The target is ribosome recycling factor from an unclassified Oleiphilus, or possibly one domain of that protein. The site is a largely helical surface that mixes hydrophobic and polar side chains, and the binder is a 124-residue nanobody (VHH).

Target sequence: MNTHIEITLNSLVRRTKHTDQLKALLKKNGGKLTRKGRSRNWKLELSYQDKKTVVNELYNSDEPSWLWIAKLLAQQEKTHSHEQLVTIARQAPAITVNQLVAETNCSLAEARKALDELEWL

Starting nanobody: QVQLVESGGGLVQAGGSLRLSCAASRRDLDDGVMAWFRQAPGKEREFVAKIIEVLDITTYGDSVKGRFTISRDKGKNTVYLQMDSLKPEDTAVYYCAAKRTLSPSDPPESFDYWGQGTQVTVSS

Structure prediction before any mutation:
Amino acid sequence: MNTHIEITLNSLVRRTKHTDQLKALLKKNGGKLTRKGRSRNWKLELSYQDKKTVVNELYNSDEPSWLWIAKLLAQQEKTHSHEQLVTIARQAPAITVNQLVAETNCSLAEARKALDELEWL
Amino acid sequence: QVQLVESGGGLVQAGGSLRLSCAASRRDLDDGVMAWFRQAPGKEREFVAKIIEVLDITTYGDSVKGRFTISRDKGKNTVYLQMDSLKPEDTAVYYCAAKRTLSPSDPPESFDYWGQGTQVTVSS
């Protein structure tokens, strides 16, 4: 079962040394990094199946300023399948995409897909 | 101060199994590294295994990979080393070690706390 991880890396450039190398490491191992507008904050998207590899690579790097990202990723628990998300949404009338994300720790895309299916049903 | 106490050592026949325990006196090692090292007579201390619970990482020395398993009991300050398929070459004093901080490299000198060791002897 694959789940999606989406975390915010607050003040990424300020909090890390060698940030270009960090971005390359994350992208090489399945991470998608996007800047949140014009802010200093970045969004990291990663499938759950890639989490352990990325955490290991961050830990095995020779750069202590990357370890807070390893800790954030390690805290991400496996969430719900599409069928489970639809079930949760059916049991919570009027739940929004953002509320479903908050309750299940899924991606916006996963929540939209689940709510779209529920509306068809 | 953190005190580490090993137990579970002893004499075992080749091919047998032993389970070592390391009890820590404090709970604040959850964000750190706990490890097993071993030292045979006349040899340098050798890394055996480590566990970093906060990152869900376990790592093994090449000579024990596939035969030894490190684990931690959640809610207790105890780390275990399950040793299977033991060989005479595994004969050594086994030391539990810990440190509170993460680093990319965990050489023996980076560990702040050490147990007194437990003897493991594997006979043919």
């Amino acid at each position: 079962m694959n789940t999606h991880i989406e975390i915010t890396l607050n003040s990424l450039v300020r909090r890390t040394k060698h940030t270009d190398q960090l971005k390359a490491l994350l992208k090489k191992n399945g991470g998608k990094l996007t800047r949140k507008g014009r802010s200093r904050n970045w969004k990291l998207e990663l499938s759950y199946q890639d989490k352990k590899t990325v955490v290991n690579e961050l830990y095995n790097s020779d750069e202590p300023s990357w370890l807070w990202i390893a800790k954030l990723l390690a805290q991400q628990e496996k969430t719900h399948s599409h069928e489970q998300l639809v079930t949760i949404a059916r049991q919570a009338p009027a739940i929004t995409v953002n509320q479903l994300v908050a309750e299940t720790n899924c991606s916006l895309a996963e929540a939209r897909k689940a709510l779209d299916e529920l509306e068809w049903l | 101060q953190v005190q580490l106490v090993e137990s579970g050592g002893g004499l075992v026949q080749a091919g047998g199994s032993l389970r070592l325990s390391c009890a820590a006196s404090r709970r604040d090692l959850d964000d750190g590294v706990m490890a097993w090292f071993r030292q045979a007579p006349g040899k340098e201390r050798e890394f055996v295994a480590k566990i970093i619970e906060v990152l869900d990482i376990t790592t093994y020395g090449d000579s024990v990979k596939g035969r030894f398993t490190i684990s931690r009991d959640k809610g207790k300050n105890t780390v275990y080393l399950q040793m299977d398929s033991l060989k005479p070459e595994d004969t050594a004093v086994y030391y539990c070690a810990a440190k509170r901080t993460l680093s990319p490299s965990d050489p023996p000198e980076s560990f702040d706390y050490w147990g007194q060791g437990t003897q493991v002897t594997v006979s043919s």

All structures and binding outcomes here are computed predictions, not measurements. Numbering runs sequentially along each chain and follows no antibody scheme.

In the starting model, the binder's CDR2 supplies a hydrogen bond from K50 to target Y59, plus packing from I52, L55 and I57. In CDR3, D106 and the backbone of S103 also hydrogen-bond to that tyrosine, and P104 rests on target D62. Each design edits the incumbent, the best design so far, and is compared with it.

## Design 1: S103→R

Binder S103, in CDR3, hydrogen-bonds to target Y59 through its backbone. S103→R in the binder: likely a much poorer binder than the incumbent.

No reliable pose emerges. Arginine has the same backbone groups, so the loss suggests that the loop's shape depends on the serine side chain.

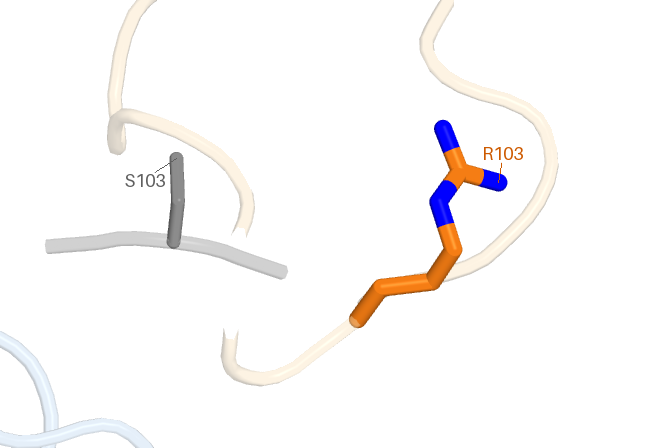
S103→R laid onto the earlier pose, old side chain gray and new one orange, with no target residue (blue in these close-ups) near enough to draw. Each close-up shows one of several predicted models, with close polar atoms joined by dashes; a bond that most other predictions lack is treated as absent in the text.

## Design 2: L55→D

Binder L55, in CDR2, lies against target V55, Y59, A70 and K71. The binder with L55→D is predicted to be a far weaker hit than the incumbent.

The model cannot place it with confidence. Aspartate probably pays heavily for shedding water in this mostly nonpolar patch, even with the target's lysine nearby.

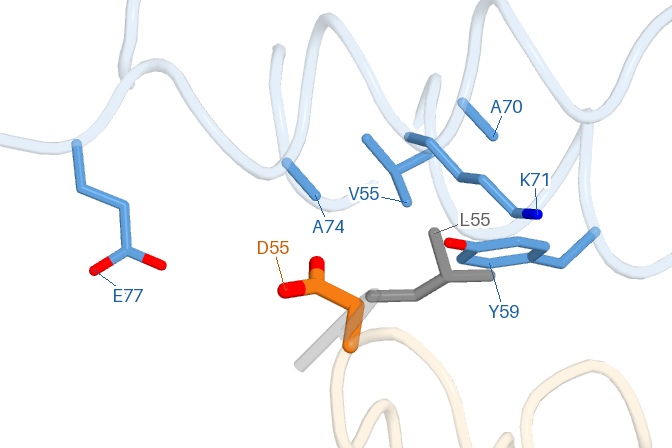
L55→D with target V55, Y59, A70, K71, A74 and E77.

## Design 3: I57→E

Binder I57, also in CDR2, covers target V55, N56 and Y59. I57→E yields a binder expected to grip the target far less firmly than the incumbent.

Its position on the target is uncertain. The edit trades a compact hydrophobe for a flexible acid, likely a poor partner for a valine and an aromatic ring.

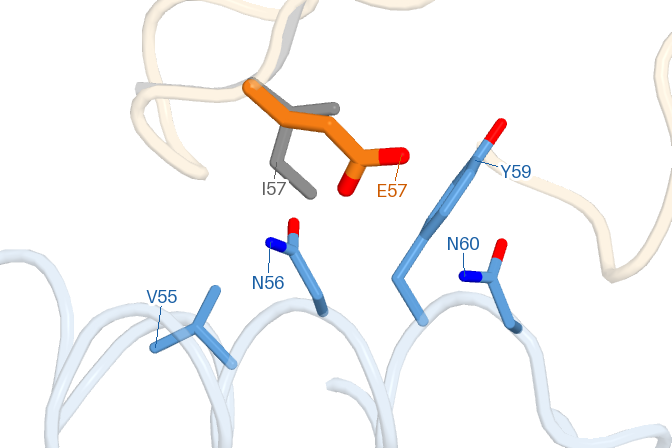
I57→E laid onto the earlier pose, with target V55, N56, Y59 and N60.

## Design 4: I52→L

Binder I52, in CDR2, touches only target Y59. With I52→L, the nanobody is likely a much poorer binder than the incumbent.

There is no dependable pose to inspect. Leucine matches isoleucine in size but branches one carbon farther out, so shape near the backbone may be what counts.

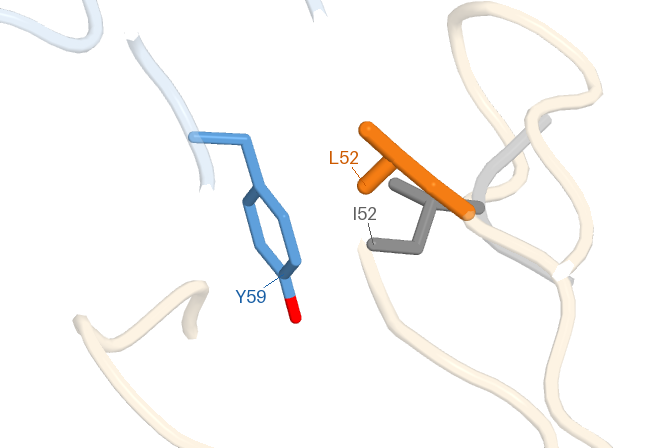
I52→L laid onto the earlier pose, with target Y59.

## Design 5: I52→A

The same isoleucine, resting on target Y59, now becomes alanine. The binder with I52→A is a far weaker predicted hit than the incumbent.

The model settles on no clear arrangement. A lone methyl group is probably too little to support the tyrosine or brace CDR2.

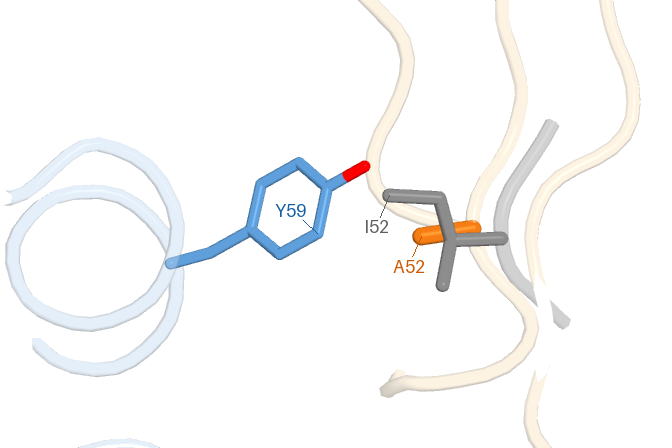
I52→A with target Y59.

## Design 6: L55→I

Binder L55, in contact with target V55, Y59, A70 and K71, is swapped for its isomer. L55→I yields a binder predicted to hold the target less firmly than the incumbent.

The drop is plain, though smaller than with aspartate, and the pose is unreliable. Isoleucine keeps the hydrophobicity, but branching at the β-carbon may leave less of it within reach of the patch.

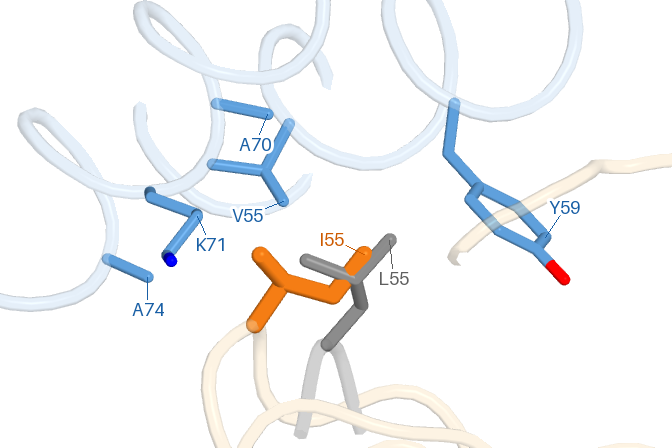
L55→I with target V55, Y59, A70, K71 and A74.

## Design 7: V54→P

Binder V54, in CDR2, only grazes target A74. V54→P in the binder: likely far poorer binding than the incumbent's.

No trustworthy pose results, and so slight a contact does not explain the loss. Valine may help shape the loop that presents binder residue 55, and proline restricts the backbone and removes its amide hydrogen.

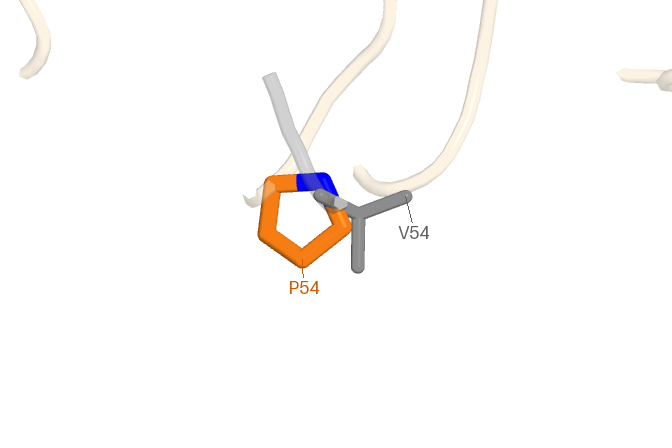
V54→P laid onto the earlier pose, with no target residue near enough to draw.

## Design 8: S103→N

Binder S103, with its backbone bond to target Y59, now becomes another polar residue. The binder with S103→N is modelled as a much weaker hit than the incumbent.

The complex is poorly defined. Polarity alone does not appear to replace serine, whose small hydroxyl-bearing side chain may suit this stretch of CDR3 specifically.

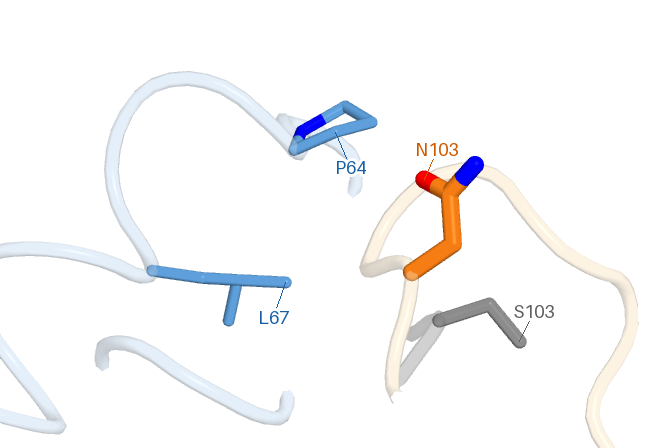
S103→N laid onto the earlier pose, with target P64 and L67.

## Design 9: L102→A

Binder L102, in CDR3, brushes target L67 and K71. L102→A yields a binder whose predicted grip is far looser than the incumbent's.

The model offers no convincing placement. Despite its light contact, leucine may shield the edge of the hydrophobic patch or support CDR3 in a way alanine cannot.

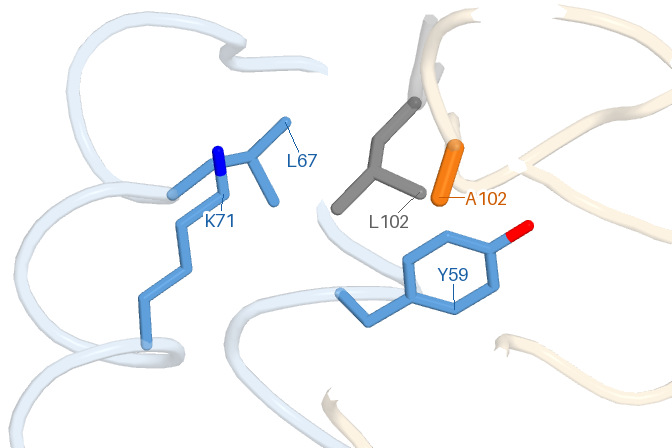
L102→A laid onto the earlier pose, with target Y59, L67 and K71.

## Design 10: L55→W

Binder L55, seated on target V55, Y59, A70 and K71, gives way to an aromatic residue. With L55→W, the nanobody is likely a much poorer binder than the incumbent.

No pose is well supported. Tryptophan's fused rings may be too bulky for the space between those target residues.

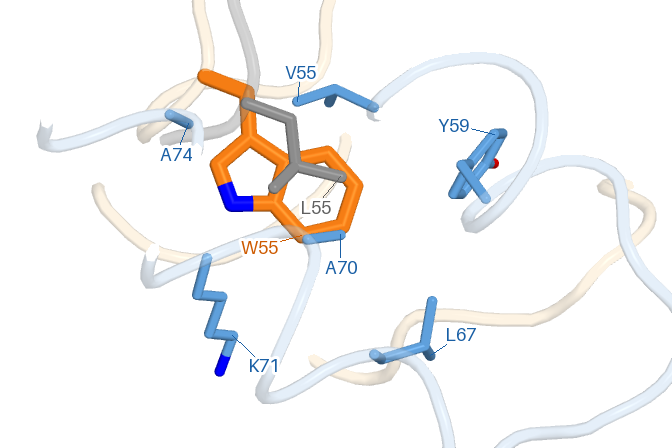
L55→W laid onto the earlier pose, with target V55, Y59, L67, A70, K71 and A74.

## Design 11: L55→F

The same leucine, against target V55, Y59, A70 and K71, becomes phenylalanine. The binder with L55→F is predicted to be a stronger hit than the incumbent, and it is carried forward.

F55 keeps those contacts and also reaches target L67, while binder P104 gains contact with target Y59. A single flat ring seems to fill the patch more fully than leucine or isoleucine, without tryptophan's bulk or aspartate's charge.

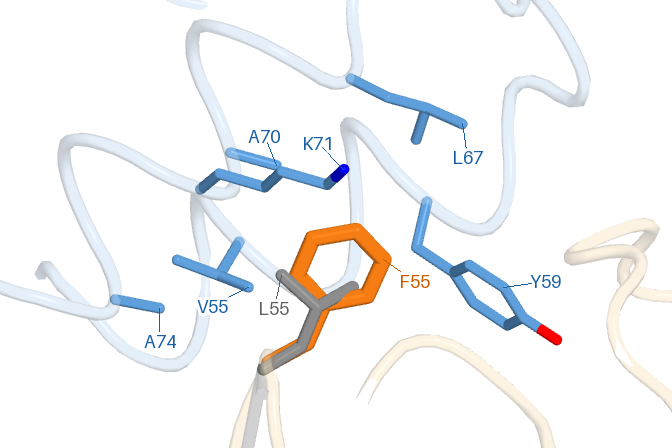
L55→F with target V55, Y59, L67, A70, K71 and A74.

## Design 12: V54→M

In the incumbent, now carrying F55, binder V54 leans on target K71. V54→M yields a binder expected to grip the target much less firmly than the incumbent.

M54 still meets target K71, but other contacts shift. Binder F55 gains target A74, binder F55 and L102 both lose target L67, and binder P104 loses target N60. As with proline, replacing valine may disturb how the loop presents its neighbors.

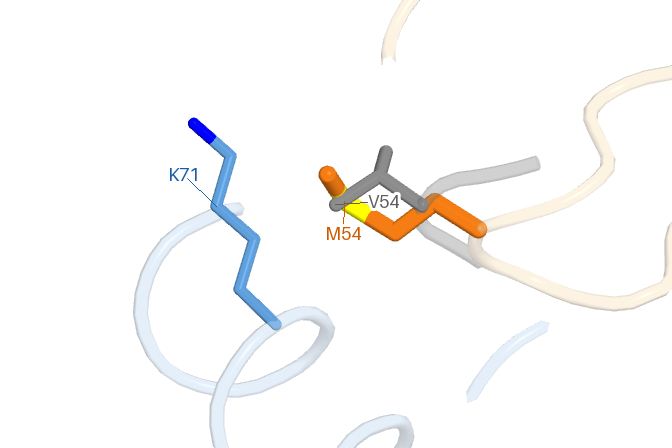
V54→M with target K71.

## Design 13: I52→V

Binder I52, still against target Y59, is shortened by one carbon. I52→V in the binder: likely a better binder than the incumbent, so V52 is kept alongside F55.

V52 retains the tyrosine contact and binder V54 loses target K71, so the contacts do not explain the gain. Valine preserves the β-branch that leucine and alanine lack, and its smaller size may let CDR2 settle more comfortably. Those earlier substitutions were made before F55, however.

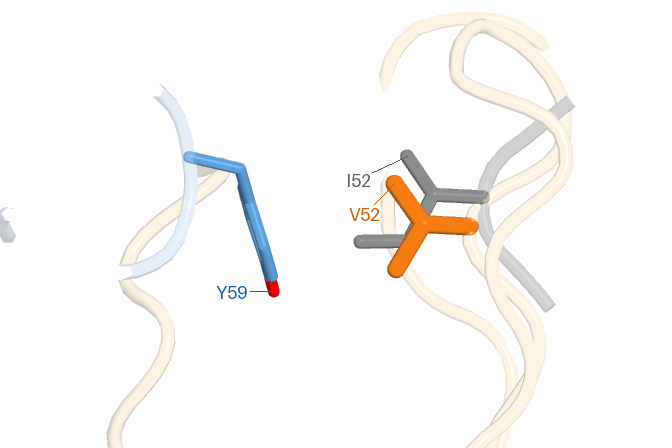
I52→V with target Y59.

## Design 14: I57→M

Binder I57 now sits on target N56 and Y59. The binder with I57→M is a weaker predicted hit than the incumbent.

M57 touches the same residues, so the contacts leave the loss unexplained. An unbranched, flexible chain may fit less snugly and cost more to hold still.

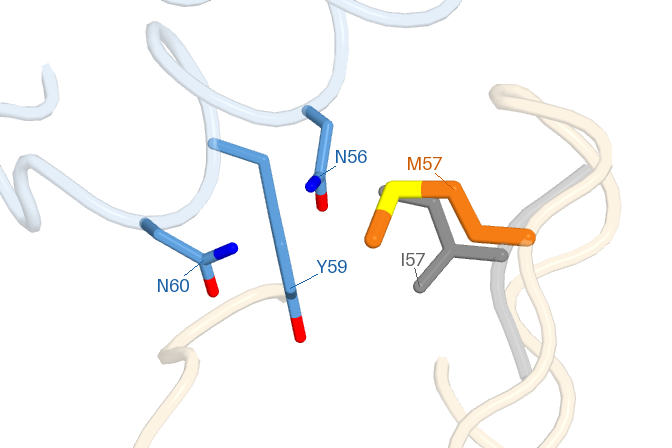
I57→M with target N56, Y59 and N60.

## Design 15: L102→I

Binder L102 rests against target L67 in the incumbent. L102→I yields a binder modelled to hold the target far less firmly than the incumbent.

I102 keeps that contact and adds target Y59, so touching more residues does not ensure a better prediction. Together with the alanine result, this suggests that CDR3 needs leucine's shape as well as its size.

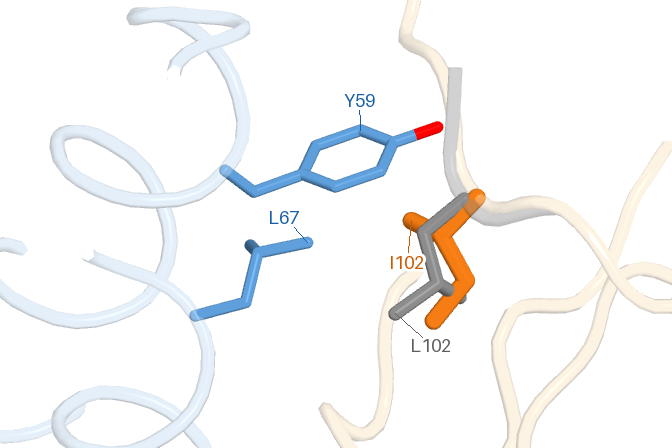
L102→I, the old binder laid onto the new pose, with target Y59 and L67.

## Design 16: I57→F

Binder I57, on target N56 and Y59, is exchanged for an aromatic residue. With I57→F, the nanobody is likely a much poorer binder than the incumbent.

F57 keeps both contacts and extends to target N60. The ring may be too large for this partly polar spot. With glutamate and methionine also disfavored, isoleucine's compact, branched shape looks important.

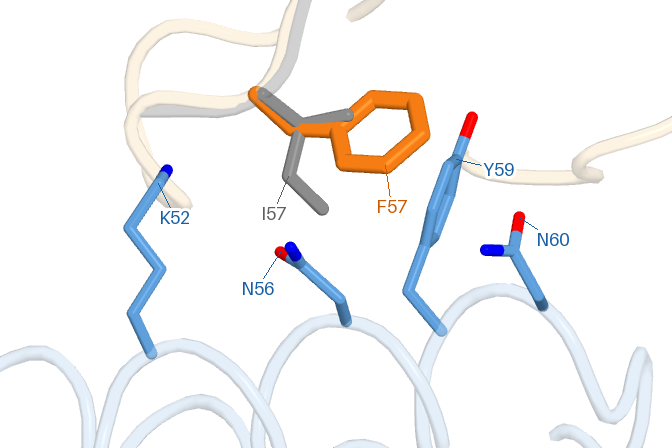
I57→F, the old binder laid onto the new pose, with target K52, N56, Y59 and N60.

## Design 17: S103→G

Binder S103, still bonded through its backbone to target Y59, loses its side chain. The binder with S103→G is predicted to be a far weaker hit than the incumbent.

G103 keeps the hydrogen bond, so that contact cannot account for the drop. Glycine may leave CDR3 too flexible. Since larger residues also fare badly, serine probably helps hold the loop in shape.

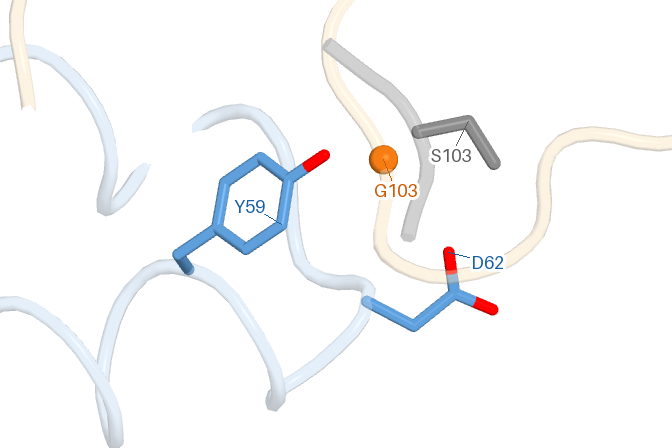
S103→G with target Y59 and D62.

## The best design

Design 13, carrying I52→V/L55→F, is the overall best. It is predicted to bind far better than the starting nanobody, with moderate confidence in the modelled interface.

Final sequence: QVQLVESGGGLVQAGGSLRLSCAASRRDLDDGVMAWFRQAPGKEREFVAKIVEVFDITTYGDSVKGRFTISRDKGKNTVYLQMDSLKPEDTAVYYCAAKRTLSPSDPPESFDYWGQGTQVTVSS

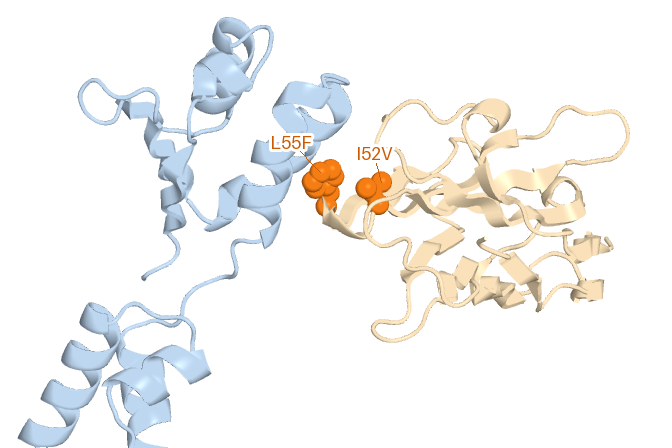
The whole final complex, target pale blue and binder pale orange, with side chains that differ from the start as orange spheres.

## What this target wants

The predictions favor a binder built around target Y59. Binder K50 and the backbone of S103 hydrogen-bond to it, while binder V52, F55, I57 and P104 pack around it. At the margins, binder P104 meets target N60 and D62, and binder D56 forms a salt bridge and a backbone hydrogen bond with target K52. Binder K50, D56 and P104 are never edited, so their importance is inferred from the model alone.

At binder position 55, the predictions favor phenylalanine, whose single ring spans target V55, Y59, L67, A70 and K71. They favor β-branched hydrophobes on either side of it, with valine at 52, valine at 54 and isoleucine at 57. In CDR3, they prefer leucine at 102, against target L67, and serine at 103.

They disfavor acids at binder positions 55 and 57, oversized rings such as W55 and F57, proline or methionine at 54, and trimming 52, 102 or 103 to a minimal residue. Even exchanges between leucine and isoleucine lower predicted binding at 52, 55 and 102, so this surface appears to select for side-chain shape as well as hydrophobicity.